# A nanobody against an AsnC family transcriptional regulator

A polar glutamine stands out among the methionine and leucine side chains on a helical surface of this target, an AsnC family transcriptional regulator. The nanobody lies across that surface and the neighbouring strands.

Target sequence: MSKLDRYDLSILAELQRDARISNQELAERIGLSPSPCSRRVKQLEDDGYISRQVALLDRKMLGLSLTAYVLIGMDRHTPERFENFEAAIRTLPQVLECSLVTGMDADYQLKVVVPDMDHYQKLLLGHLTRIEGVTSVRSSFVLNQVLNSTELPLTHLRS

Starting nanobody: EVQLVESGGGLVQAGGSLRLSCAASGFSVSTEDMYWYRQAPGKEREWVAAIMRGGLTFYADSVKGRFTISRDNSKNTVYLQMNSLKPEDTAVYYCNVLLTTSDRKLVDYWGQGTQVTVSS

Predicted starting complex, target first:
Amino acid sequence: MSKLDRYDLSILAELQRDARISNQELAERIGLSPSPCSRRVKQLEDDGYISRQVALLDRKMLGLSLTAYVLIGMDRHTPERFENFEAAIRTLPQVLECSLVTGMDADYQLKVVVPDMDHYQKLLLGHLTRIEGVTSVRSSFVLNQVLNSTELPLTHLRS
Amino acid sequence: EVQLVESGGGLVQAGGSLRLSCAASGFSVSTEDMYWYRQAPGKEREWVAAIMRGGLTFYADSVKGRFTISRDNSKNTVYLQMNSLKPEDTAVYYCNVLLTTSDRKLVDYWGQGTQVTVSS
């Protein structure tokens, strides 16, 4: 495991909040001059701590007003069934997350974002229920998104 | 045996009302998400309304404010109250449920449908 010092952790914390921050402003906030700050950022990127930078879009402004968590049960727990299911899921842009989960009620949990229930029904009946091996589909709809953070905690890395 | 039997369709003048019933057997409507669909001649079947277990309801934009889905668990029946009917509502109406069979297959069940005709 690479050793991250207090400056590295502060850089990661600031970039998680605003990746468009200028190098000069970042350096000021963490207590470095601009040149060492820039080198540390590049090293963090090269080492893979900063995997990528993307814009976060507002789903409501884009008309994606329905979020569902979908629990999928499979008939068999074989590599072939899982590979086929996962390949099918990767073709569905409405599915933002797909996780193999522990539990007696389901094998996969999906996070799905669609404009409305009509679009969800088309995804459900036209795609999800048609994947070979699916035995159950249970949908839970988000009524209120209380917290949706992308900021990872770094406290376990502090000395 | 799972069965869905729709009833309550008929001929009605524009602006009128009908109440459709979906009598279910072989499962309990209280534990399942239940749906209404409709199919007009020459068109694909389209979703109309849903009632989730727990009571949350959803409606297609074309019927919001005019249609109400409900259920009566003691009668194992789902209803679609249709008010302010328009000629565009003319269709065969189906109720639908997704169930896992005893041999662990997910199957969508459909009733035979009930005809609704709205005259201008």
């Amino acid at each position: 495991m690479s050793k991250l010092d207090r400056y590295d952790l502060s850089i990661l914390a600031e970039l998680q909040r605003d990746a468009r921050i200028s190098n000069q402003e970042l350096a000021e906030r963490i207590g470095l001059s601009p040149s060492p700050c820039s080198r540390r950022v590049k090293q963090l990127e090269d080492d893979g701590y900063i995997s990528r930078q993307v814009a976060l879009l507002d789903r409501k402004m884009l008309g994606l007003s329905l979020t569902a968590y979908v629990l999928i049960g499979m008939d068999r727990h074989t590599p072939e069934r899982f590979e086929n299911f996962e390949a099918a899921i990767r073709t569905l842009p409405q599915v933002l997350e797909c996780s193999l989960v522990t539990g007696m009620d389901a094998d996969y949990q999906l996070k799905v974002v669609v404009p409305d229930m009509d679009h969800y029904q088309k995804l459900l009946l036209g795609h999800l229920t048609r994947i070979e091996g699916v035995t159950s589909v249970r949908s839970s709809f988000v009524l209120n998104q209380v917290l949706n953070s992308t900021e990872l905690p770094l406290t376990h890395l502090r000395s | 045996e799972v069965q869905l039997v729709e009833s309550g369709g008929g001929l009605v003048q524009a602006g009128g009302s009908l109440r459709l019933s979906c009598a279910a057997s072989g499962f309990s409507v209280s534990t399942e998400d239940m749906y209404w669909y409709r199919q007009a001649p020459g068109k694909e079947r389209e979703w109309v309304a849903a009632i989730m277990r727990g009571g949350l309801t959803f409606y297609a934009d074309s019927v919001k404010g005019r249609f109400t889905i409900s259920r009566d668990n003691s009668k194992n029946t789902v209803y679609l109250q249709m008010n302010s009917l328009k000629p565009e509502d003319t269709a065969v109406y189906y109720c639908n449920v997704l169930l896992t069979t005893s041999d662990r297959k997910l199957v969508d069940y459909w009733g035979q449908g009930t005809q609704v005709t709205v005259s201008s």

Every structure and binding outcome here comes from computation, not experiment. Numbering runs sequentially along each chain, with no antibody scheme. Each round tests one binder mutation against the parent sequence, the best design so far, which changes only where stated.

## The strand around Thr135

What happens with valine in place of the binder's Thr100, a CDR3 residue that rests against target Thr135 and hydrogen-bonds to its backbone?

Result: The mutation is expected to reduce affinity sharply, and the complex cannot be modelled reliably. Valine has nearly threonine's shape but no hydroxyl, so the hydrogen bond probably matters.

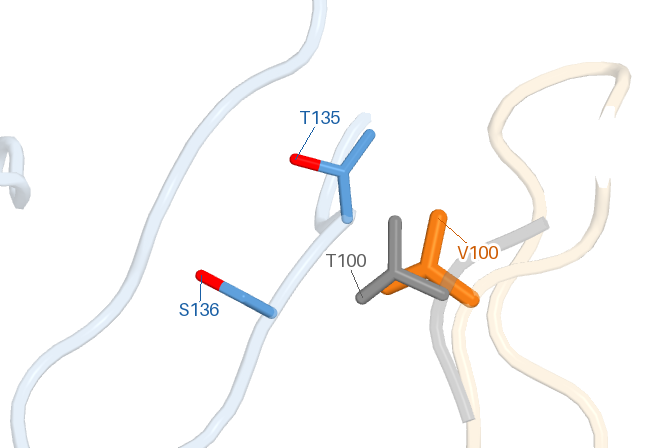
Valine in place of Thr100 near target Thr135 and Ser136, with the old side chain gray, the new one orange and target residues blue. Only one of the repeated predictions is pictured each time, with dashes for its possible hydrogen bonds; the discussion ignores those that don't recur across predictions.

How does glutamine fare in place of Leu106, which lies in CDR3 against target Thr129 and the stretch from Val134 to Val137?

Result: It underperforms badly in silico, with no dependable binding arrangement. An amide may be costly to strip of water where leucine sat comfortably.

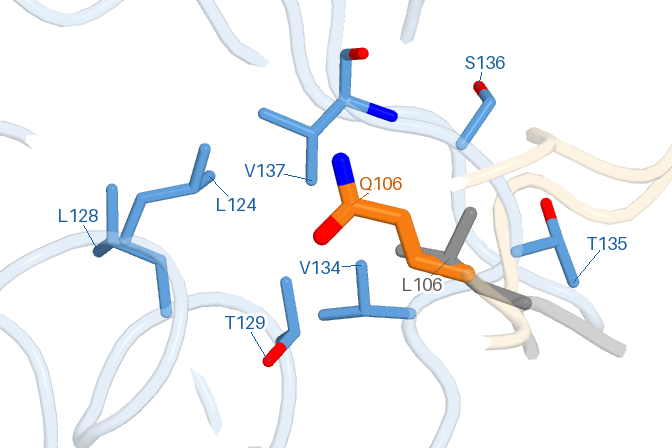
Glutamine in place of Leu106, overlaid on the parent pose near target Thr129 and Val134 to Val137.

## The Phe141 patch and the CDR3 loop

Phe58, in the binder's CDR2, touches target Met117 and Phe141. What does tryptophan do in its place?

Result: Predicted affinity is about the same. The larger ring keeps those partners and reaches target Leu66 and Leu143. Binder Glu44 also forms a salt bridge with target Lys122, and the binder's Trp47 backbone hydrogen-bonds to target Asp118. These additions bring no evident advantage.

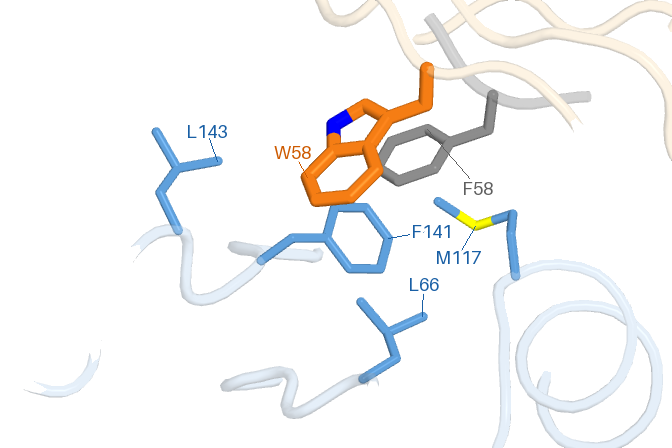
Tryptophan in place of Phe58, with target Leu66, Met117, Phe141 and Leu143.

What about arginine in place of Ser102, a CDR3 residue with no lasting target contact?

Result: The variant performs on a par with the parent sequence in silico. Arginine finds no steady partner either and presumably stays in solvent.

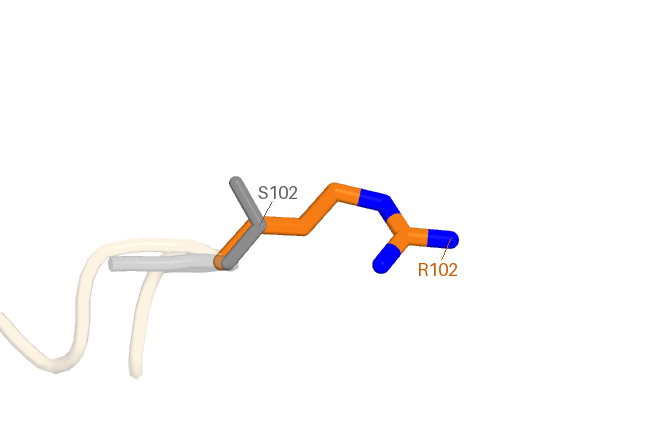
Arginine in place of Ser102, with no target residue near enough to draw.

## The surface around Thr129

The binder's Leu98, in CDR3, meets the helical target residues Leu124 and Thr129. How does tyrosine do in its place?

Result: A large reduction in affinity is expected, and the binder's placement becomes uncertain. The rigid ring may be too bulky for this space.

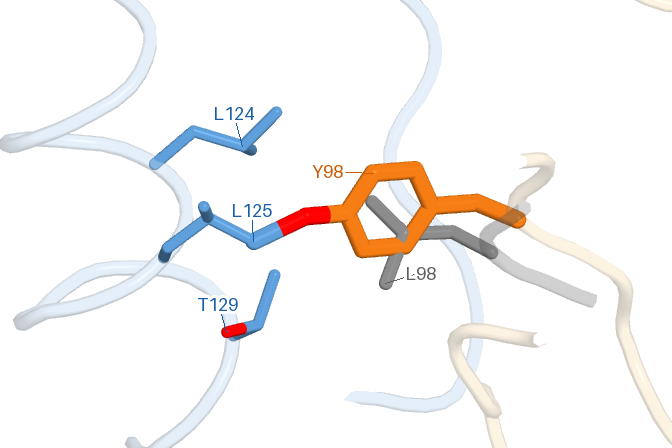
Tyrosine in place of Leu98, with target Leu124, Leu125 and Thr129.

And valine in place of Leu98, facing the same target residues, Leu124 and Thr129?

Result: This variant underperforms in silico, though less severely than tyrosine, and also lacks a trustworthy pose. Valine is hydrophobic but may be too short to reach the helical surface.

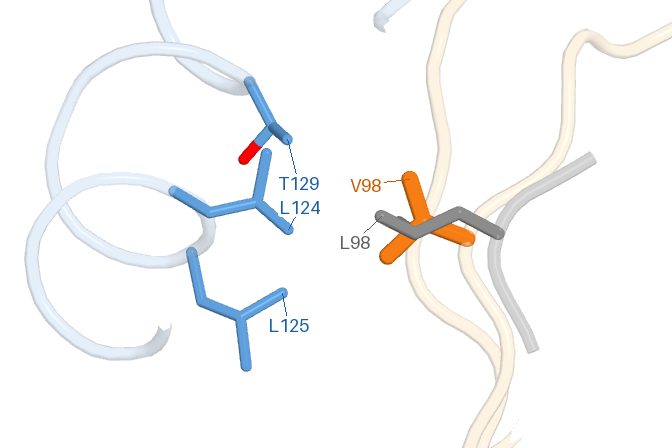
Valine in place of Leu98, with target Leu124, Leu125 and Thr129.

What follows from proline in place of the binder's Leu106, which spans target Thr129 and Val134 to Val137?

Result: Proline is expected to reduce affinity, and no clear docking emerges. Its ring probably covers less of the target and may constrain the CDR3 backbone.

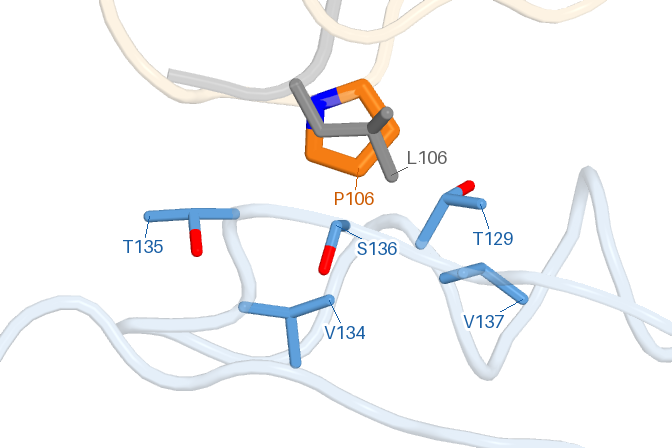
Proline in place of Leu106, with target Thr129 and Val134 to Val137.

## Where CDR2 meets Leu143 and Arg138

The binder's Leu56 leans on Leu143 in a target loop. What is the effect of isoleucine in its place?

Result: Little changes in silico. Isoleucine keeps the contact, suggesting that this spot accepts either branching pattern.

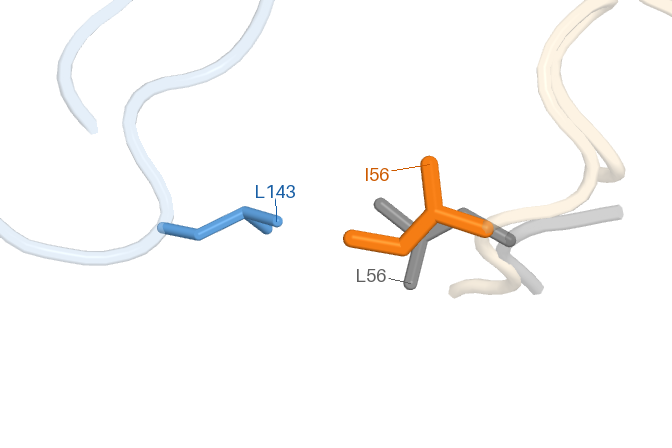
Isoleucine in place of Leu56, with target Leu143.

The binder's Arg53 sits near another positive charge, target Arg138. How does tryptophan fare in its place?

Result: The mutation is expected to reduce affinity, and the modelled complex is unreliable. Removing the like charge might have helped, so the starting contacts do not explain this. Arginine's flexibility or hydrogen bonding may be missed.

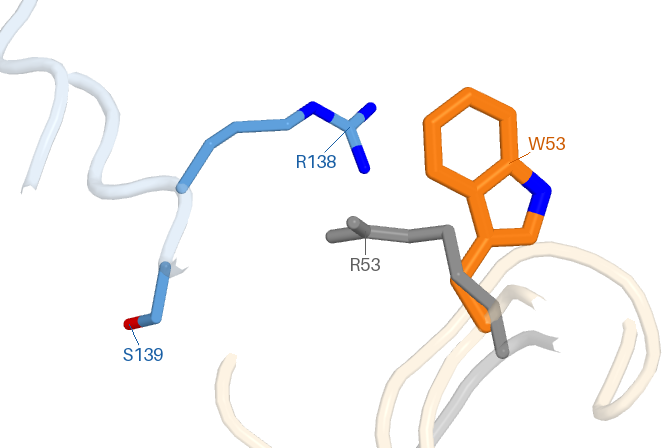
Tryptophan in place of Arg53, with target Arg138 and Ser139.

## CDR3 between helix and strand

What does asparagine do in place of the binder's Leu106, against target Thr129 and Val134 to Val137?

Result: It heavily underperforms in silico, with no settled pose. Asparagine is close to leucine in size, so polarity is the likely problem, as with glutamine.

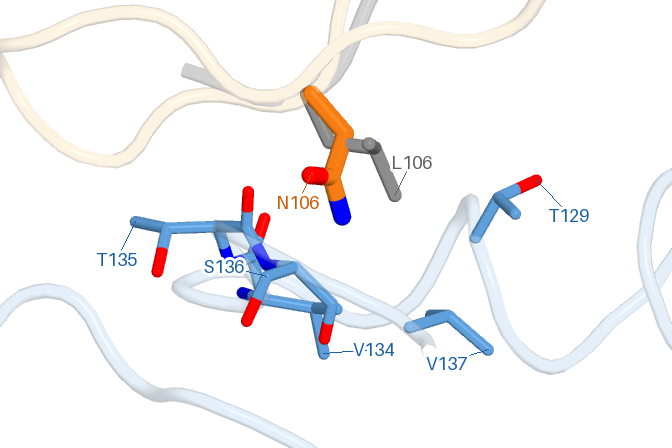
Asparagine in place of Leu106, overlaid on the parent pose near target Thr129 and Val134 to Val137.

What happens with aspartate in place of the binder's Leu98, beside target Leu124 and Thr129?

Result: Predicted affinity falls steeply, and the binding geometry is left in doubt. Burying a charge against leucine is probably expensive. Together, the variants here suggest that both size and hydrophobicity count.

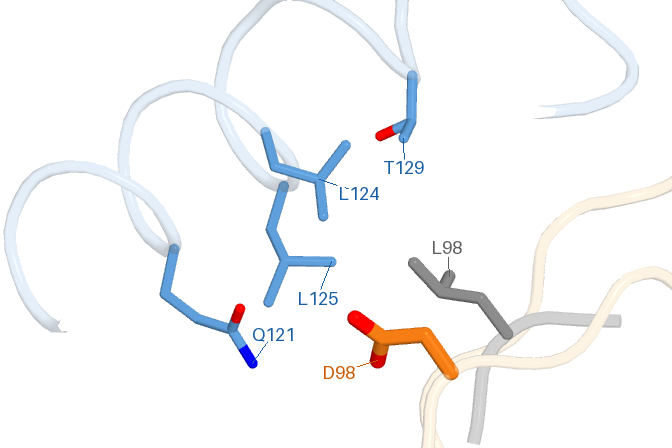
Aspartate in place of Leu98, with target Gln121, Leu124, Leu125 and Thr129.

How does tryptophan perform in place of the binder's Leu106, over target Thr129 and Val134 to Val137?

Result: It is expected to reduce affinity greatly, and no credible pose is found. Hydrophobicity alone seems insufficient, perhaps because the double ring does not fit.

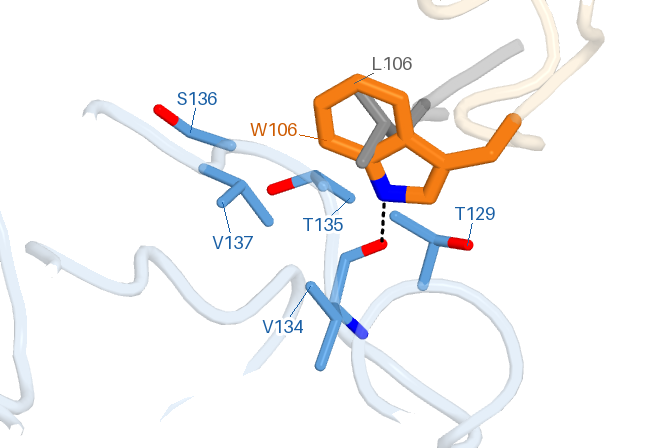
Tryptophan in place of Leu106, with target Thr129 and Val134 to Val137.

Asp108, in the binder's CDR3, makes no consistent contact with the target. What does valine do in its place?

Result: The variant outperforms in silico and becomes the parent sequence. Valine touches target Leu125, a nonpolar neighbour that plausibly suits it better than a carboxylate.

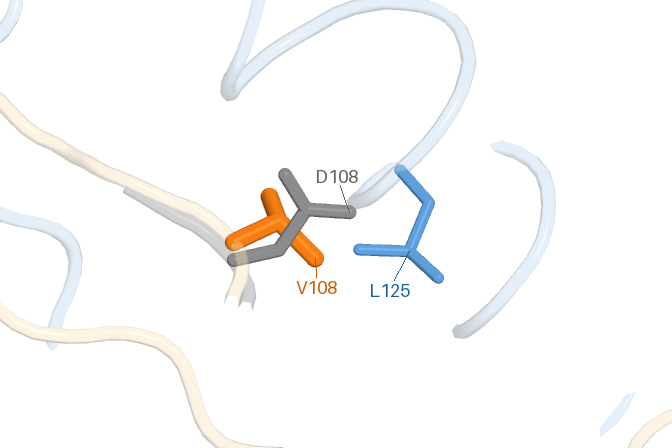
Valine in place of Asp108, with target Leu125.

## Around Gln121 and along the strand

Tyr35, in the binder's CDR1, lies against target Gln121. What comes of tryptophan in its place?

Result: This mutation is expected to enhance affinity, and it joins Val108 in the parent sequence. Tryptophan retains Gln121 and extends to target Met117 and Leu124. Binder Tyr37 now presses on Gln121 and binder Met52 on Met117, although binder Leu98 loses a contact with target Leu125. The broader ring probably fills the helical face more completely.

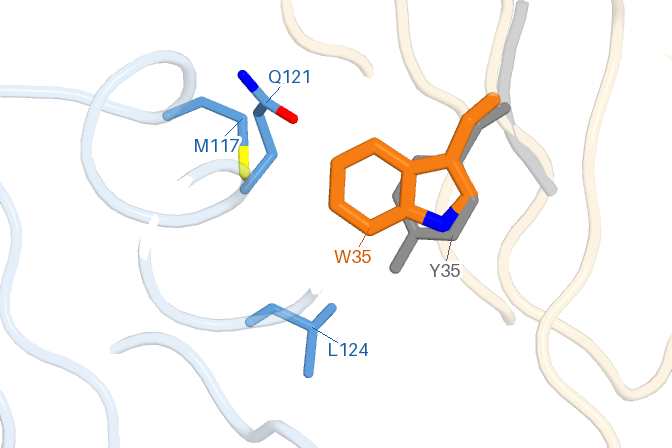
Tryptophan in place of Tyr35, with target Met117, Gln121 and Leu124.

The binder's Leu106 now touches target Thr129, Val134, Thr135 and Ser136. How does valine compare in its place?

Result: Valine underperforms in silico despite keeping the same partners. Binder Arg104 comes against target Thr135 but loses its hydrogen bond to the backbone of target Met74. That shift, or a looser fit of the shorter side chain, may be responsible.

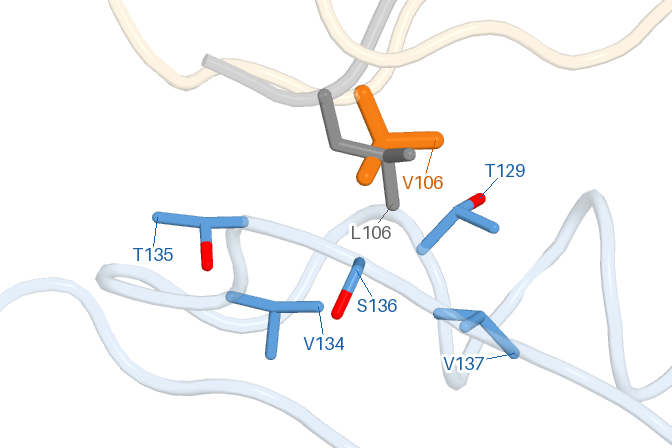
Valine in place of Leu106, with target Thr129 and Val134 to Val137.

## The helical face from Met117 to Leu125

What is the effect of leucine in place of the binder's Phe58, which bridges target Met117 and Phe141?

Result: Reduced affinity is expected. Leucine holds Phe141 but loses Met117, as does binder Met52, and binder Trp47 no longer packs against target Asp118 and Gln121. Binder Trp35 gains Phe141, and the Glu44 salt bridge and Trp47 backbone bond seen with tryptophan at position 58 reappear, apparently without compensating. Since tryptophan was tolerated on the earlier parent, an aromatic ring may be what holds this cluster together.

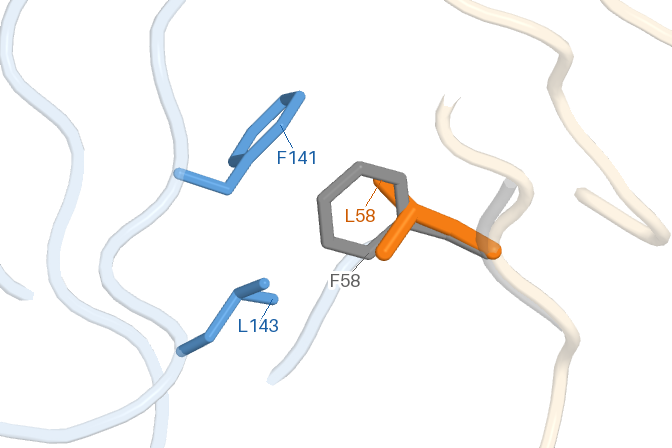
Leucine in place of Phe58, with the parent binder overlaid on the new pose near target Phe141 and Leu143.

Asn96, in the binder's CDR3, only grazes target Leu125. What happens with leucine in its place?

Result: The variant outperforms the parent sequence in silico and is carried forward. Leucine also just brushes Leu125, while binder Leu98 regains that residue and binder Val108 loses it. The contacts do not clearly explain the gain, which may come from an adjustment of CDR3.

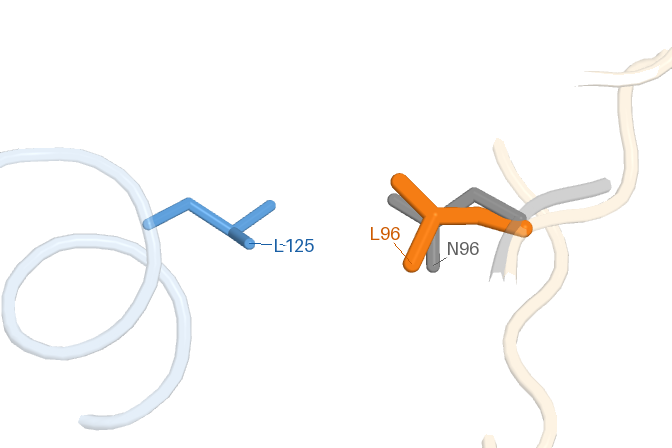
Leucine in place of Asn96, with target Leu125.

## What this target wants from a binder

The best design carries tryptophan in place of Tyr35, leucine in place of Asn96 and valine in place of Asp108. It far outperforms the starting nanobody in silico, and its interface is predicted with confidence.

Final nanobody: EVQLVESGGGLVQAGGSLRLSCAASGFSVSTEDMWWYRQAPGKEREWVAAIMRGGLTFYADSVKGRFTISRDNSKNTVYLQMNSLKPEDTAVYYCLVLLTTSDRKLVVYWGQGTQVTVSS

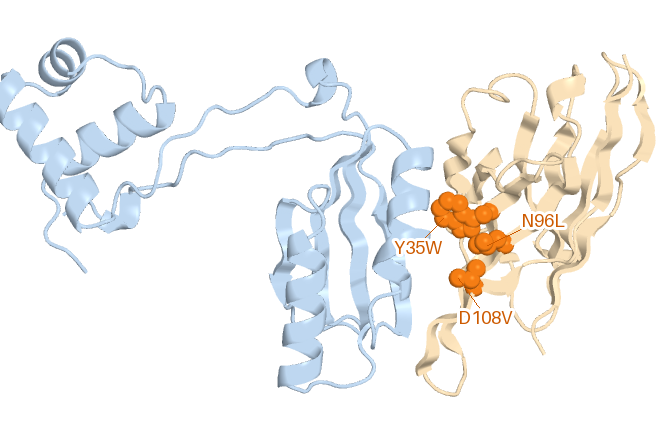
The final complex, with the target pale blue, the binder pale orange and side chains that differ from the start as orange spheres.

On the helical face, the predictions favor aromatic and nonpolar cover. Binder Trp35, Tyr37 and Trp47 surround target Gln121, with Tyr37 supplying a hydrogen bond. Binder Met52 and an aromatic ring at position 58 span target Met117 and Phe141. Near target Leu125, nonpolar residues are preferred at binder positions 96 and 108.

In CDR3, the predictions favor an exact fit: leucine at 98 against target Leu124, Leu125 and Thr129, leucine at 106 against target Thr129, Val134 and Thr135, and threonine at 100 for its bond to the Thr135 backbone. Binder Arg53 is also worth keeping. In the final model it hydrogen-bonds to the backbone of target Ser139 and lies against target Arg138, which forms a salt bridge with binder Glu32.

Binder positions 56 and 102 accept the mutations tried. The changes predicted to be worth avoiding are polar, smaller or bulky aromatic replacements at 98 and 106, loss of the hydroxyl at 100, tryptophan at 53, and loss of the ring at 58.